The target is a ComF family protein from Alteromonadales.

Target sequence: MKTATWSQGNLNYVCDYPPYWIYGESKTHNPHRTQDTYRVMDMKNPDSRNYQTSLRHFQGKLLGFFRRFPELERYAAINLAIIPSSTAGKESVPLRAIVQHLNLNLPQTIRYNPQFLVRTYSVPSAHEGGQRNEQIHLDSIVVGTDIEPNVPLILLDDVYTTGSSMNACTRLLREAGVEHIYQLVLGKTV

Starting minibinder: MTAKERNIKQLRKNIKKLFDSIIKTYEKYKKDGDGDGDDDDLLKDLKKQIKFLITLSKILKKLES

Predicted complex (target, then binder):
């Protein structure tokens, strides 16, 4: 885990996710890419031969990190929201599998509800460069149910790039009354 | 306006946009419905949009209750 200790004010993340160097001739020489970087790539493609092994790896790392979460000493249950895909109606199979693994192996309950954050129409993906504007996420995502204001909430995504979707969802949840939000991703770029 | 009222307003707006998109897709399907492969793609798209409209409508109903 790149993040050693849970932070409420800063992004929590498992590994670096540096871009592939287009200007270099060798893709294997990026010193900031690790085995975890390639595991994030494999989890984004369920057809990958390494999908299941990479999923189990992040399940294990996140279980260990959640066992050190101070809020789970105070709460028998906490909330978790997954940042919606840029494609409306699409659910993240790997992130849901991580949450299920946490619930099977923790004494506390991690309450995932897909209605906490709902993408109501598709927007361009981060790879298309059109998602630097936080407003596009604020317009396309709604909080679809009431959320307990004093229960801690983990806001989960697979990759952090510009932070536009993470910032928008944090703002939407805060405006809905959520007082304690913890941002968590598998891979952080930049 | 409350955050819940804002979410309801935004959801209604986006449901209307989706409905308009469904109508446009249906009209294109009806015009091009001569049985070639493009008709199958339009029908798949239409089904996806309708399924999603039902999902958003259920969320709106819950928020308004």
């Amino acid at each position: 885990m790149k993040t050693a200790t849970w932070s409420q004010g800063n992004l929590n993340y498992v590994c670096d996710y540096p871009p592939y160097w287009i200007y270099g001739e060798s893709k294997t020489h990026n010193p900031h890419r690790t085995q975890d970087t390639y595991r994030v790539m494999d989890m984004k493609n369920p057809d990958s031969r390494n999908y299941q092994t990479s999923l189990r790896h992040f399940q294990g790392k996140l279980l260990g990190f959640f066992r050190r979460f101070p809020e789970l000493e105070r709460y028998a249950a906490i909330n978790l929201a997954i940042i919606p895909s840029s494609t409306a109606g699409k659910e993240s199979v790997p992130l849901r599998a991580i949450v299920q693994h946490l619930n099977l192996n923790l004494p506390q309950t991690i309450r995932y509800n897909p209605q906490f954050l709902v993408r109501t129409y598709s927007v361009p993906s981060a790879h298309e460069g059109g998602q630097r504007n936080e407003q596009i996420h604020l317009d396309s995502i709604v909080v679809g149910t009431d959320i307990e204001p004093n229960v801690p909430l983990i806001l989960l995504d697979d990759v952090y790039t510009t932070g536009s979707s993470m910032n928008a969802c944090t703002r939407l949840l805060r405006e809905a009354g959520v007082e304690h939000i913890y941002q968590l991703v598998l891979g952080k770029t930049v | 306006m409350t955050a819940k009222e804002r979410n309801i307003k935004q959801l209604r707006k986006n449901i209307k946009k989706l409905f308009d998109s469904i109508i446009k897709t249906y009209e294109k399907y009806k015009k091009d419905g001569d049985g070639d492969g493009d008709d199958d793609d339009l029908l798949k798209d239409l089904k996806k949009q309708i399924k999603f409209l039902i999902t958003l409508s259920k969320i709106l109903k819950k928020l308004e209750s």

All structures here are predictions, and every binding outcome is computed from them rather than measured.

## Mutant 1

K62→Y and L63→Y, at the end of binder helix 2, are together predicted to stabilize the complex. K62 only grazes the target, whereas Y62 lies against the target's G144–D146 loop and hydrogen-bonds to D146. L63 contacts target G144, while Y63 meets V142 and hydrogen-bonds to the V143 backbone. Tyrosine offers a broad ring and a hydroxyl, which plausibly suit this partly polar surface. The pose shifts, and binder K51 gains a salt bridge to target E91 while binder Q10 loses target D139. This mutant becomes the reference.

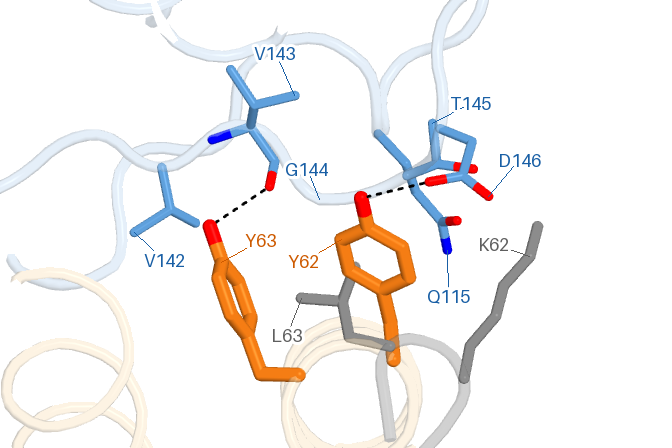
K62→Y and L63→Y near target Q115 and V142–D146, with old side chains gray, new ones orange and target residues blue. Each close-up shows one of several predicted models, with close polar atoms joined by dashes; the discussion ignores those that don't recur across predictions.

## Mutant 2

With S21→N in helix 1 and K58→R and Y62→A in helix 2, predicted affinity decreases. Neither residue at position 21 engages the target, and R58 lacks even the lysine's marginal contact with target Q115. A62 gives up the tyrosine's loop contacts, and binder K51 loses its salt bridge. These losses may explain the decline, although no substitution is isolated. The reference stays.

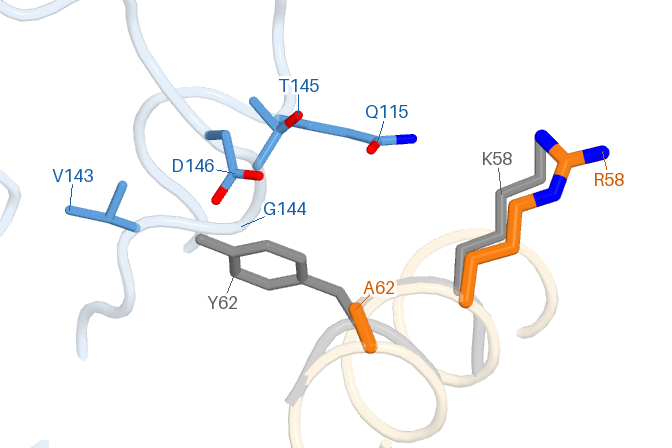
Y62→A and K58→R near target Q115 and V143–D146.

## Mutant 3

Q10→E in helix 1 and Y62→D in helix 2 are strongly disfavored by the calculation. No reliable binding arrangement emerges, so the new contacts are unknown. In the reference, Q10 brushes target Y121 and Y62 hydrogen-bonds to target D146. Both substitutions add negative charge, and repulsion between D62 and D146 is one possible cause.

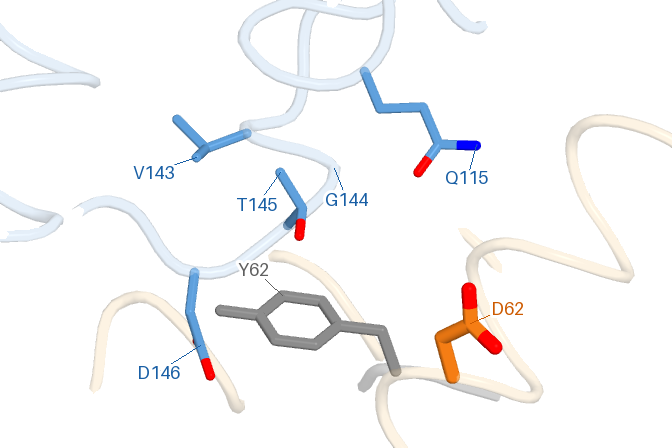
Y62→D beside target Q115 and V143–D146.

## Mutant 4

A3→M and N7→H in helix 1, combined with Y62→A, greatly increase predicted affinity. M3 reaches target E175 and A176, on a helix that the short alanine does not engage. H7 keeps the asparagine's contact with target V142 and adds a hydrogen bond to the V143 backbone. A62 retains only target T145. Elsewhere, binder R6 forms a salt bridge with target E175, and binder Q10 hydrogen-bonds to target T120 and the D139 backbone.

Because Y62→A also appears in the disfavored mutant 2, the gain probably comes from helix 1, and the tyrosine is evidently dispensable here. All three substitutions carry forward in the new reference.

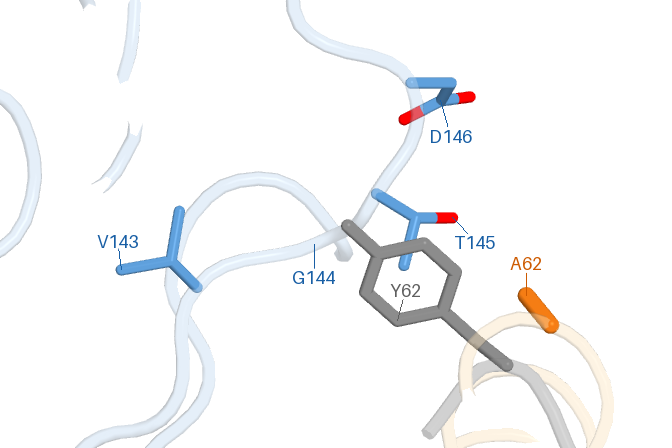
Y62→A beside target V143–D146.

## Mutant 5

H7→L and Q10→L in helix 1, with T55→I in helix 2, are predicted to destabilize the complex severely. The binder cannot be placed with confidence. In the reference, H7 hydrogen-bonds to the target V143 backbone, Q10 to T120 and the D139 and S140 backbone, and T55 rests against target Q115. Leucine side chains cannot make these bonds, so added hydrophobicity may come at the cost of polar anchoring.

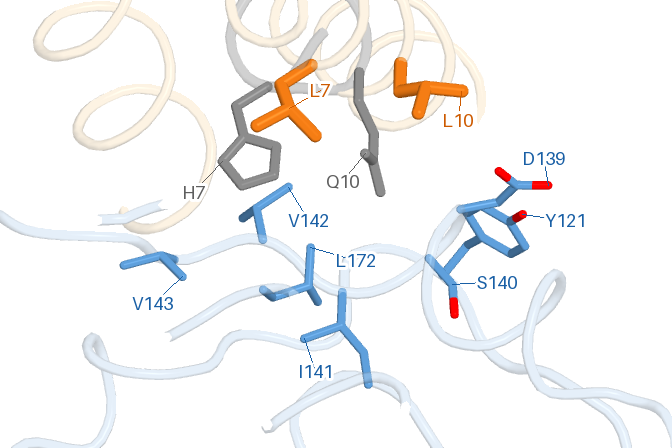
Q10→L and H7→L near target Y121, D139–V143 and L172.

## Mutant 6

The calculation strongly disfavors L11→I in helix 1 together with T55→F in helix 2. The reference has L11 against target V142 and T55 against target Q115, but the mutant yields no trustworthy complex. Isoleucine branches closer to the backbone than leucine, and phenylalanine is much larger than threonine, so either could spoil the fit.

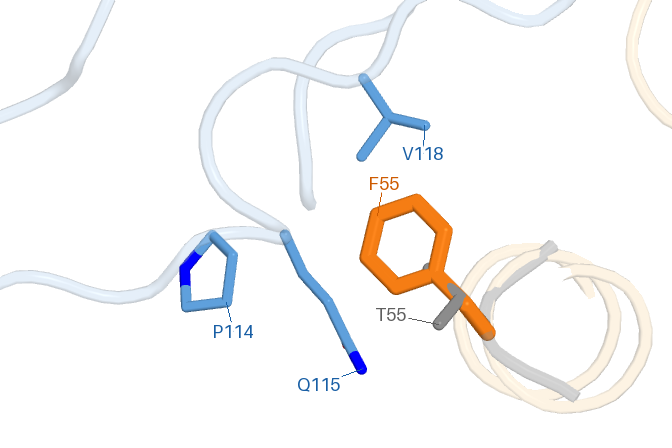
T55→F near target P114, Q115 and V118, overlaid on the reference pose.

## Mutant 7

Predicted affinity falls sharply with R6→K and L11→R in helix 1 and K51→G in helix 2. The binder's placement becomes uncertain. Lysine keeps the charge with which R6 pairs with target E175, but glycine cannot replace the K51 salt bridge to target E91. R11 also brings charge to where leucine meets the nonpolar target V142, a likely mismatch.

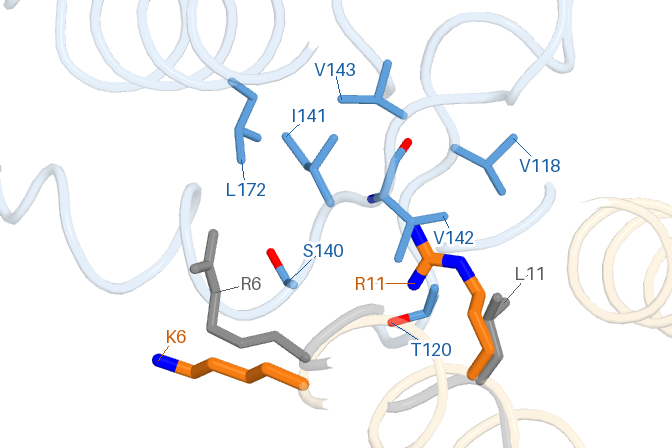
L11→R and R6→K near target V118, T120, S140–V143 and L172, overlaid on the reference pose.

## Mutant 8

L11→V in helix 1, with L56→V and I59→V in helix 2, is predicted to be strongly destabilizing. No dependable pose results. In the reference, L11 contacts target V142, I59 contacts V118, and L56 sits at the edge of V118 and T120. Shortening all three may leave gaps against these strand residues or loosen the binder's own core.

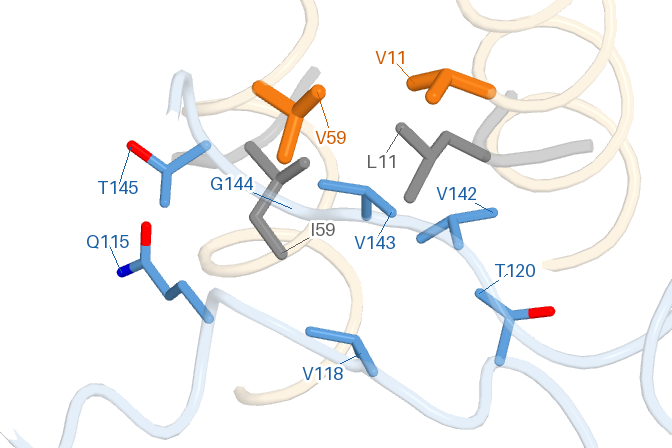
I59→V and L11→V near target Q115, V118, T120 and V142–T145.

## Mutant 9

R6→L in helix 1 and K58→I and Y63→L in helix 2 cause a large decrease in predicted affinity. None of the new residues holds a contact with the target. The R6 salt bridge to target E175 disappears, as do the Y63 hydrogen bond to the V143 backbone and its contact with T145, while K58 has little to lose. The pose shifts, and binder H7 also loses its bond to V143. New packing by binder L56 and I59 apparently cannot offset the missing polar links.

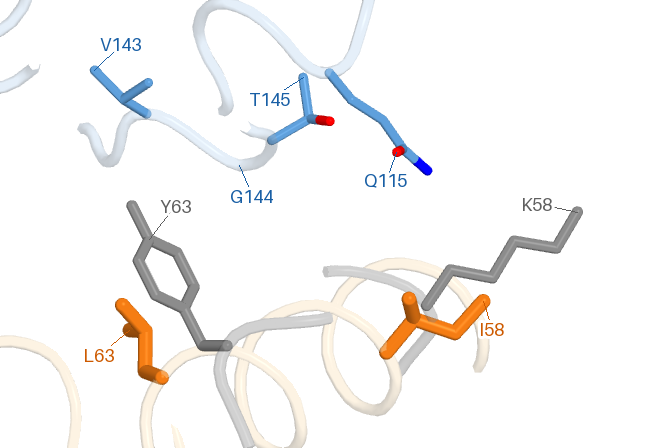
Y63→L and K58→I near target Q115 and V143–T145.

## Mutant 10

Q10→N and L11→Y in helix 1, with F52→Y in helix 2, are heavily disfavored. The prediction settles on no convincing pose. Asparagine may be too short for the hydrogen bonds of Q10, and tyrosine may crowd the site of L11 at target V142. F52 lies against target A88, G89, V118 and T120, where an added hydroxyl might not fit.

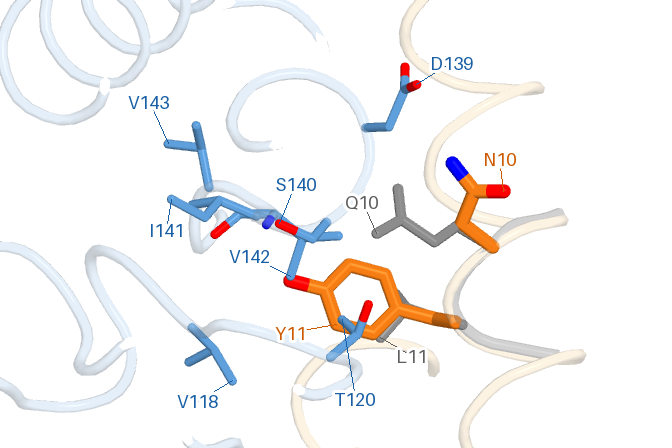
Q10→N and L11→Y near target V118, T120 and D139–V143, overlaid on the reference pose.

## Mutant 11

Introducing H7→F in helix 1 and L56→F and Y63→W in helix 2 is predicted to destabilize the complex greatly. The binding mode is unresolved. H7 and Y63 both hydrogen-bond to the target V143 backbone in the reference. Phenylalanine has no side-chain donor and tryptophan holds its donor in a different place, so these bonds may fail. F56 also adds bulk where leucine only skims target V118 and T120.

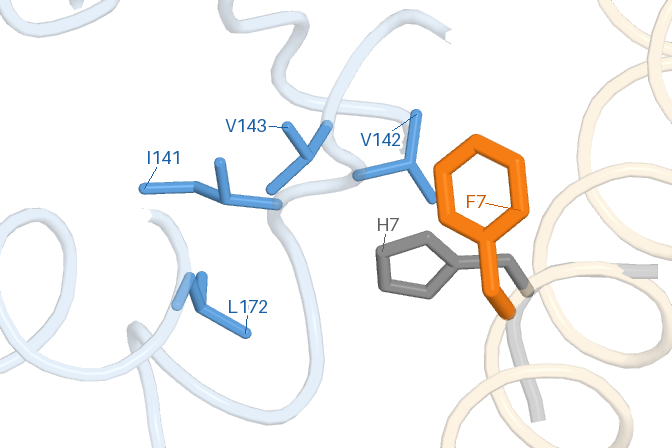
H7→F near target I141–V143 and L172, overlaid on the reference pose.

## Mutant 12

For R6→Q, H7→Y and Q10→E, all in helix 1, predicted affinity drops steeply. No credible complex is obtained. Glutamine lacks the charge that pairs with target E175, and tyrosine may be too long for the histidine's bond to target V143. Glutamate, unlike Q10, cannot normally donate hydrogen bonds to backbone carbonyls around target D139. Q10→E also occurs in the disfavored mutant 3, though never alone.

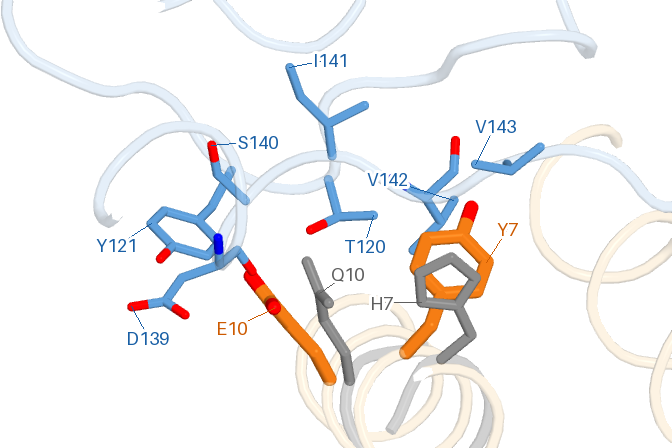
Q10→E and H7→Y near target T120, Y121 and D139–V143, overlaid on the reference pose.

## Mutant 13

The pair H7→L in helix 1 and K58→R in helix 2 is strongly disfavored by the calculation. L7 still touches target V142 but makes no hydrogen bond to V143. R58 improves on the lysine's slight contact, hydrogen-bonding to target Q115 and the G144 backbone. However, binder M3 and R6 both lose hold of the target helix carrying E175. This suggests that H7 helps seat the start of helix 1, and that new bonds on helix 2 do not compensate.

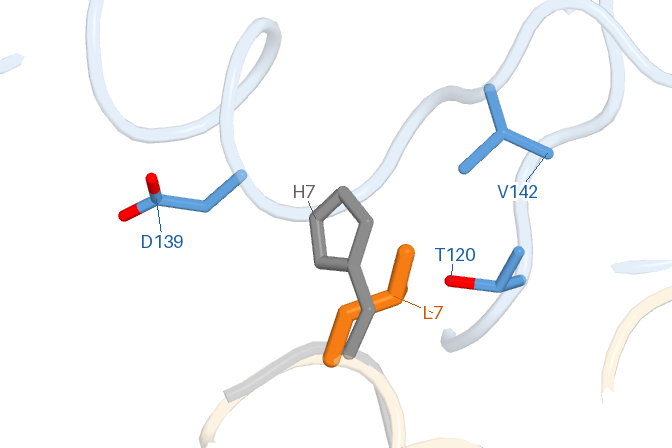
H7→L near target T120, D139 and V142, with the reference binder overlaid on the new pose.

## Mutant 14

N14→S in helix 1 and L56→D in helix 2 are predicted to destabilize the complex markedly. The mutant has no well-defined pose. N14 hydrogen-bonds to target T120 and contacts Y121, which serine may not reach. D56 replaces a leucine bordering target V118 and T120, and a charge in this sheltered position could be costly. The two effects cannot be separated.

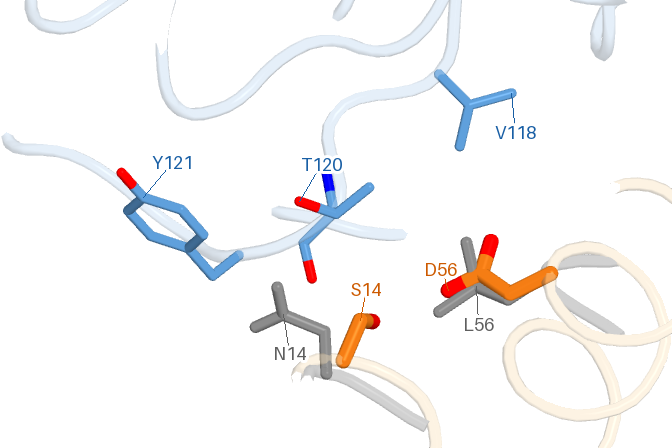
N14→S and L56→D near target V118, T120 and Y121, overlaid on the reference pose.

## Mutant 15

A large loss of predicted affinity follows H7→N in helix 1 with K51→H and F52→M in helix 2. The binder is not reliably positioned. Mostly neutral histidine is a poor substitute for lysine opposite target E91, and methionine lacks the flat ring that covers target A88 and G89. Position 7 reverts to asparagine, which makes no bond to target V143 in mutant 1, although it does in the starting design.

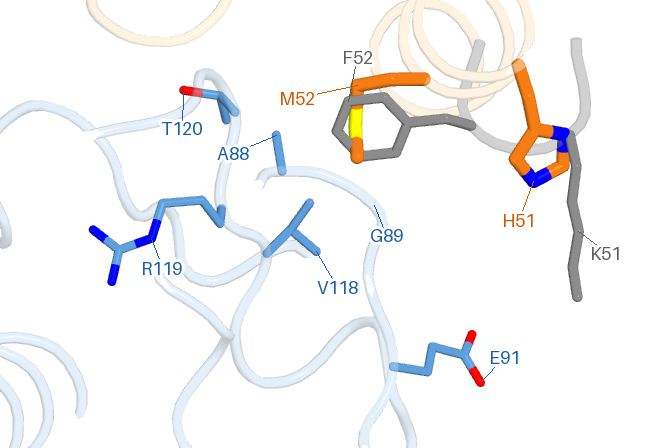
F52→M and K51→H near target A88, G89, E91 and V118–T120.

## Mutant 16

The calculation strongly disfavors F52→T and T55→Y, both in helix 2. The resulting pose is too uncertain to interpret. Threonine is probably too small to cover the target's A88–G89 loop as F52 does, while tyrosine may crowd target Q115, which T55 already touches.

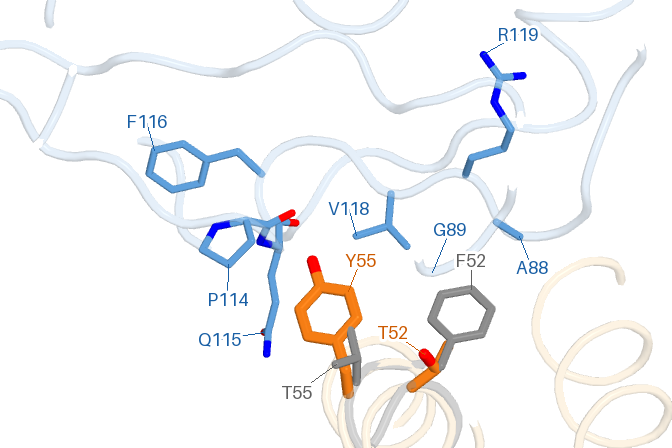
F52→T and T55→Y near target A88, G89, P114–F116, V118 and R119, overlaid on the reference pose.

## Mutant 17

N14→G in helix 1, with D39→S and F52→H in helix 2, is predicted to stabilize the complex. H52 keeps a ring against target A88 and G89 and trades the V118 and T120 contacts for a hydrogen bond to the R119 backbone. G14 loses the asparagine's bond to target T120 and scarcely meets T120 or Y121, so that bond is not essential. Position 39 stays clear of the target.

Binder K13 now reaches target Y121, and binder Q10 exchanges its bonds to target T120 and S140 for one to the L138 backbone. The H52 bond may contribute to the gain, but no substitution is tested alone. This mutant becomes the reference.

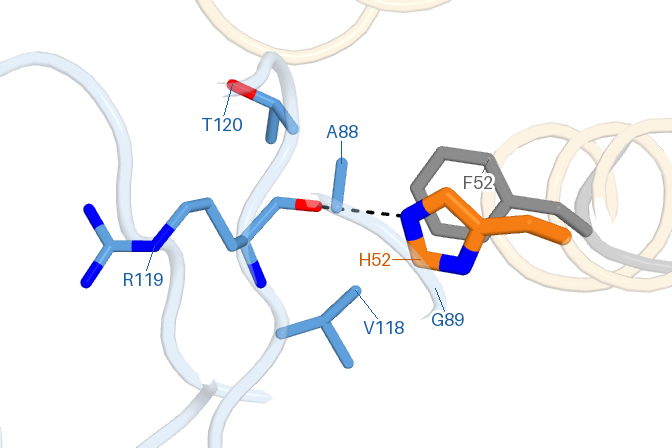
F52→H near target A88, G89 and V118–T120.

## Design preferences

Mutant 17 is the best design overall, with a confidently modelled interface and much higher predicted affinity than the start. It carries A3→M, N7→H, N14→G, D39→S, F52→H, K62→A and L63→Y.

Final sequence: MTMKERHIKQLRKGIKKLFDSIIKTYEKYKKDGDGDGDSDDLLKDLKKQIKHLITLSKILKAYES

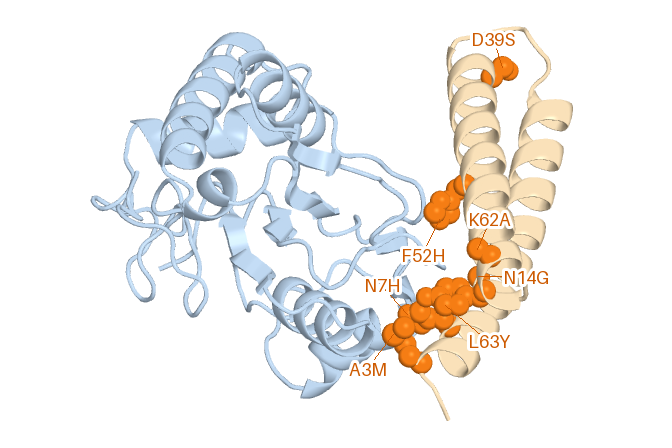
The final complex, with the target pale blue, the binder pale orange and side chains that differ from the start as orange spheres.

Since every mutant combines substitutions, preferences at single positions are inferences. The predictions favor polar side chains that reach the target's exposed backbone: binder H7 and Y63 at V143, Q10 at L138 and D139, and H52 at R119. Medium-sized nonpolar residues fill the space between, with binder L11 against target V142, L56 against T120 and I59 against V118, while M3 extends to A176. Positive charges at binder positions 6 and 51 pair with target E175 and E91. Small residues suffice at binder positions 14, 55 and 62.

The calculation disfavors combinations that make binder positions 7, 10 or 63 nonpolar, remove the salt bridges, reshape L11 or enlarge T55. It also argues against acidic residues at positions 10, 56 and 62, and against losing the ring at position 52.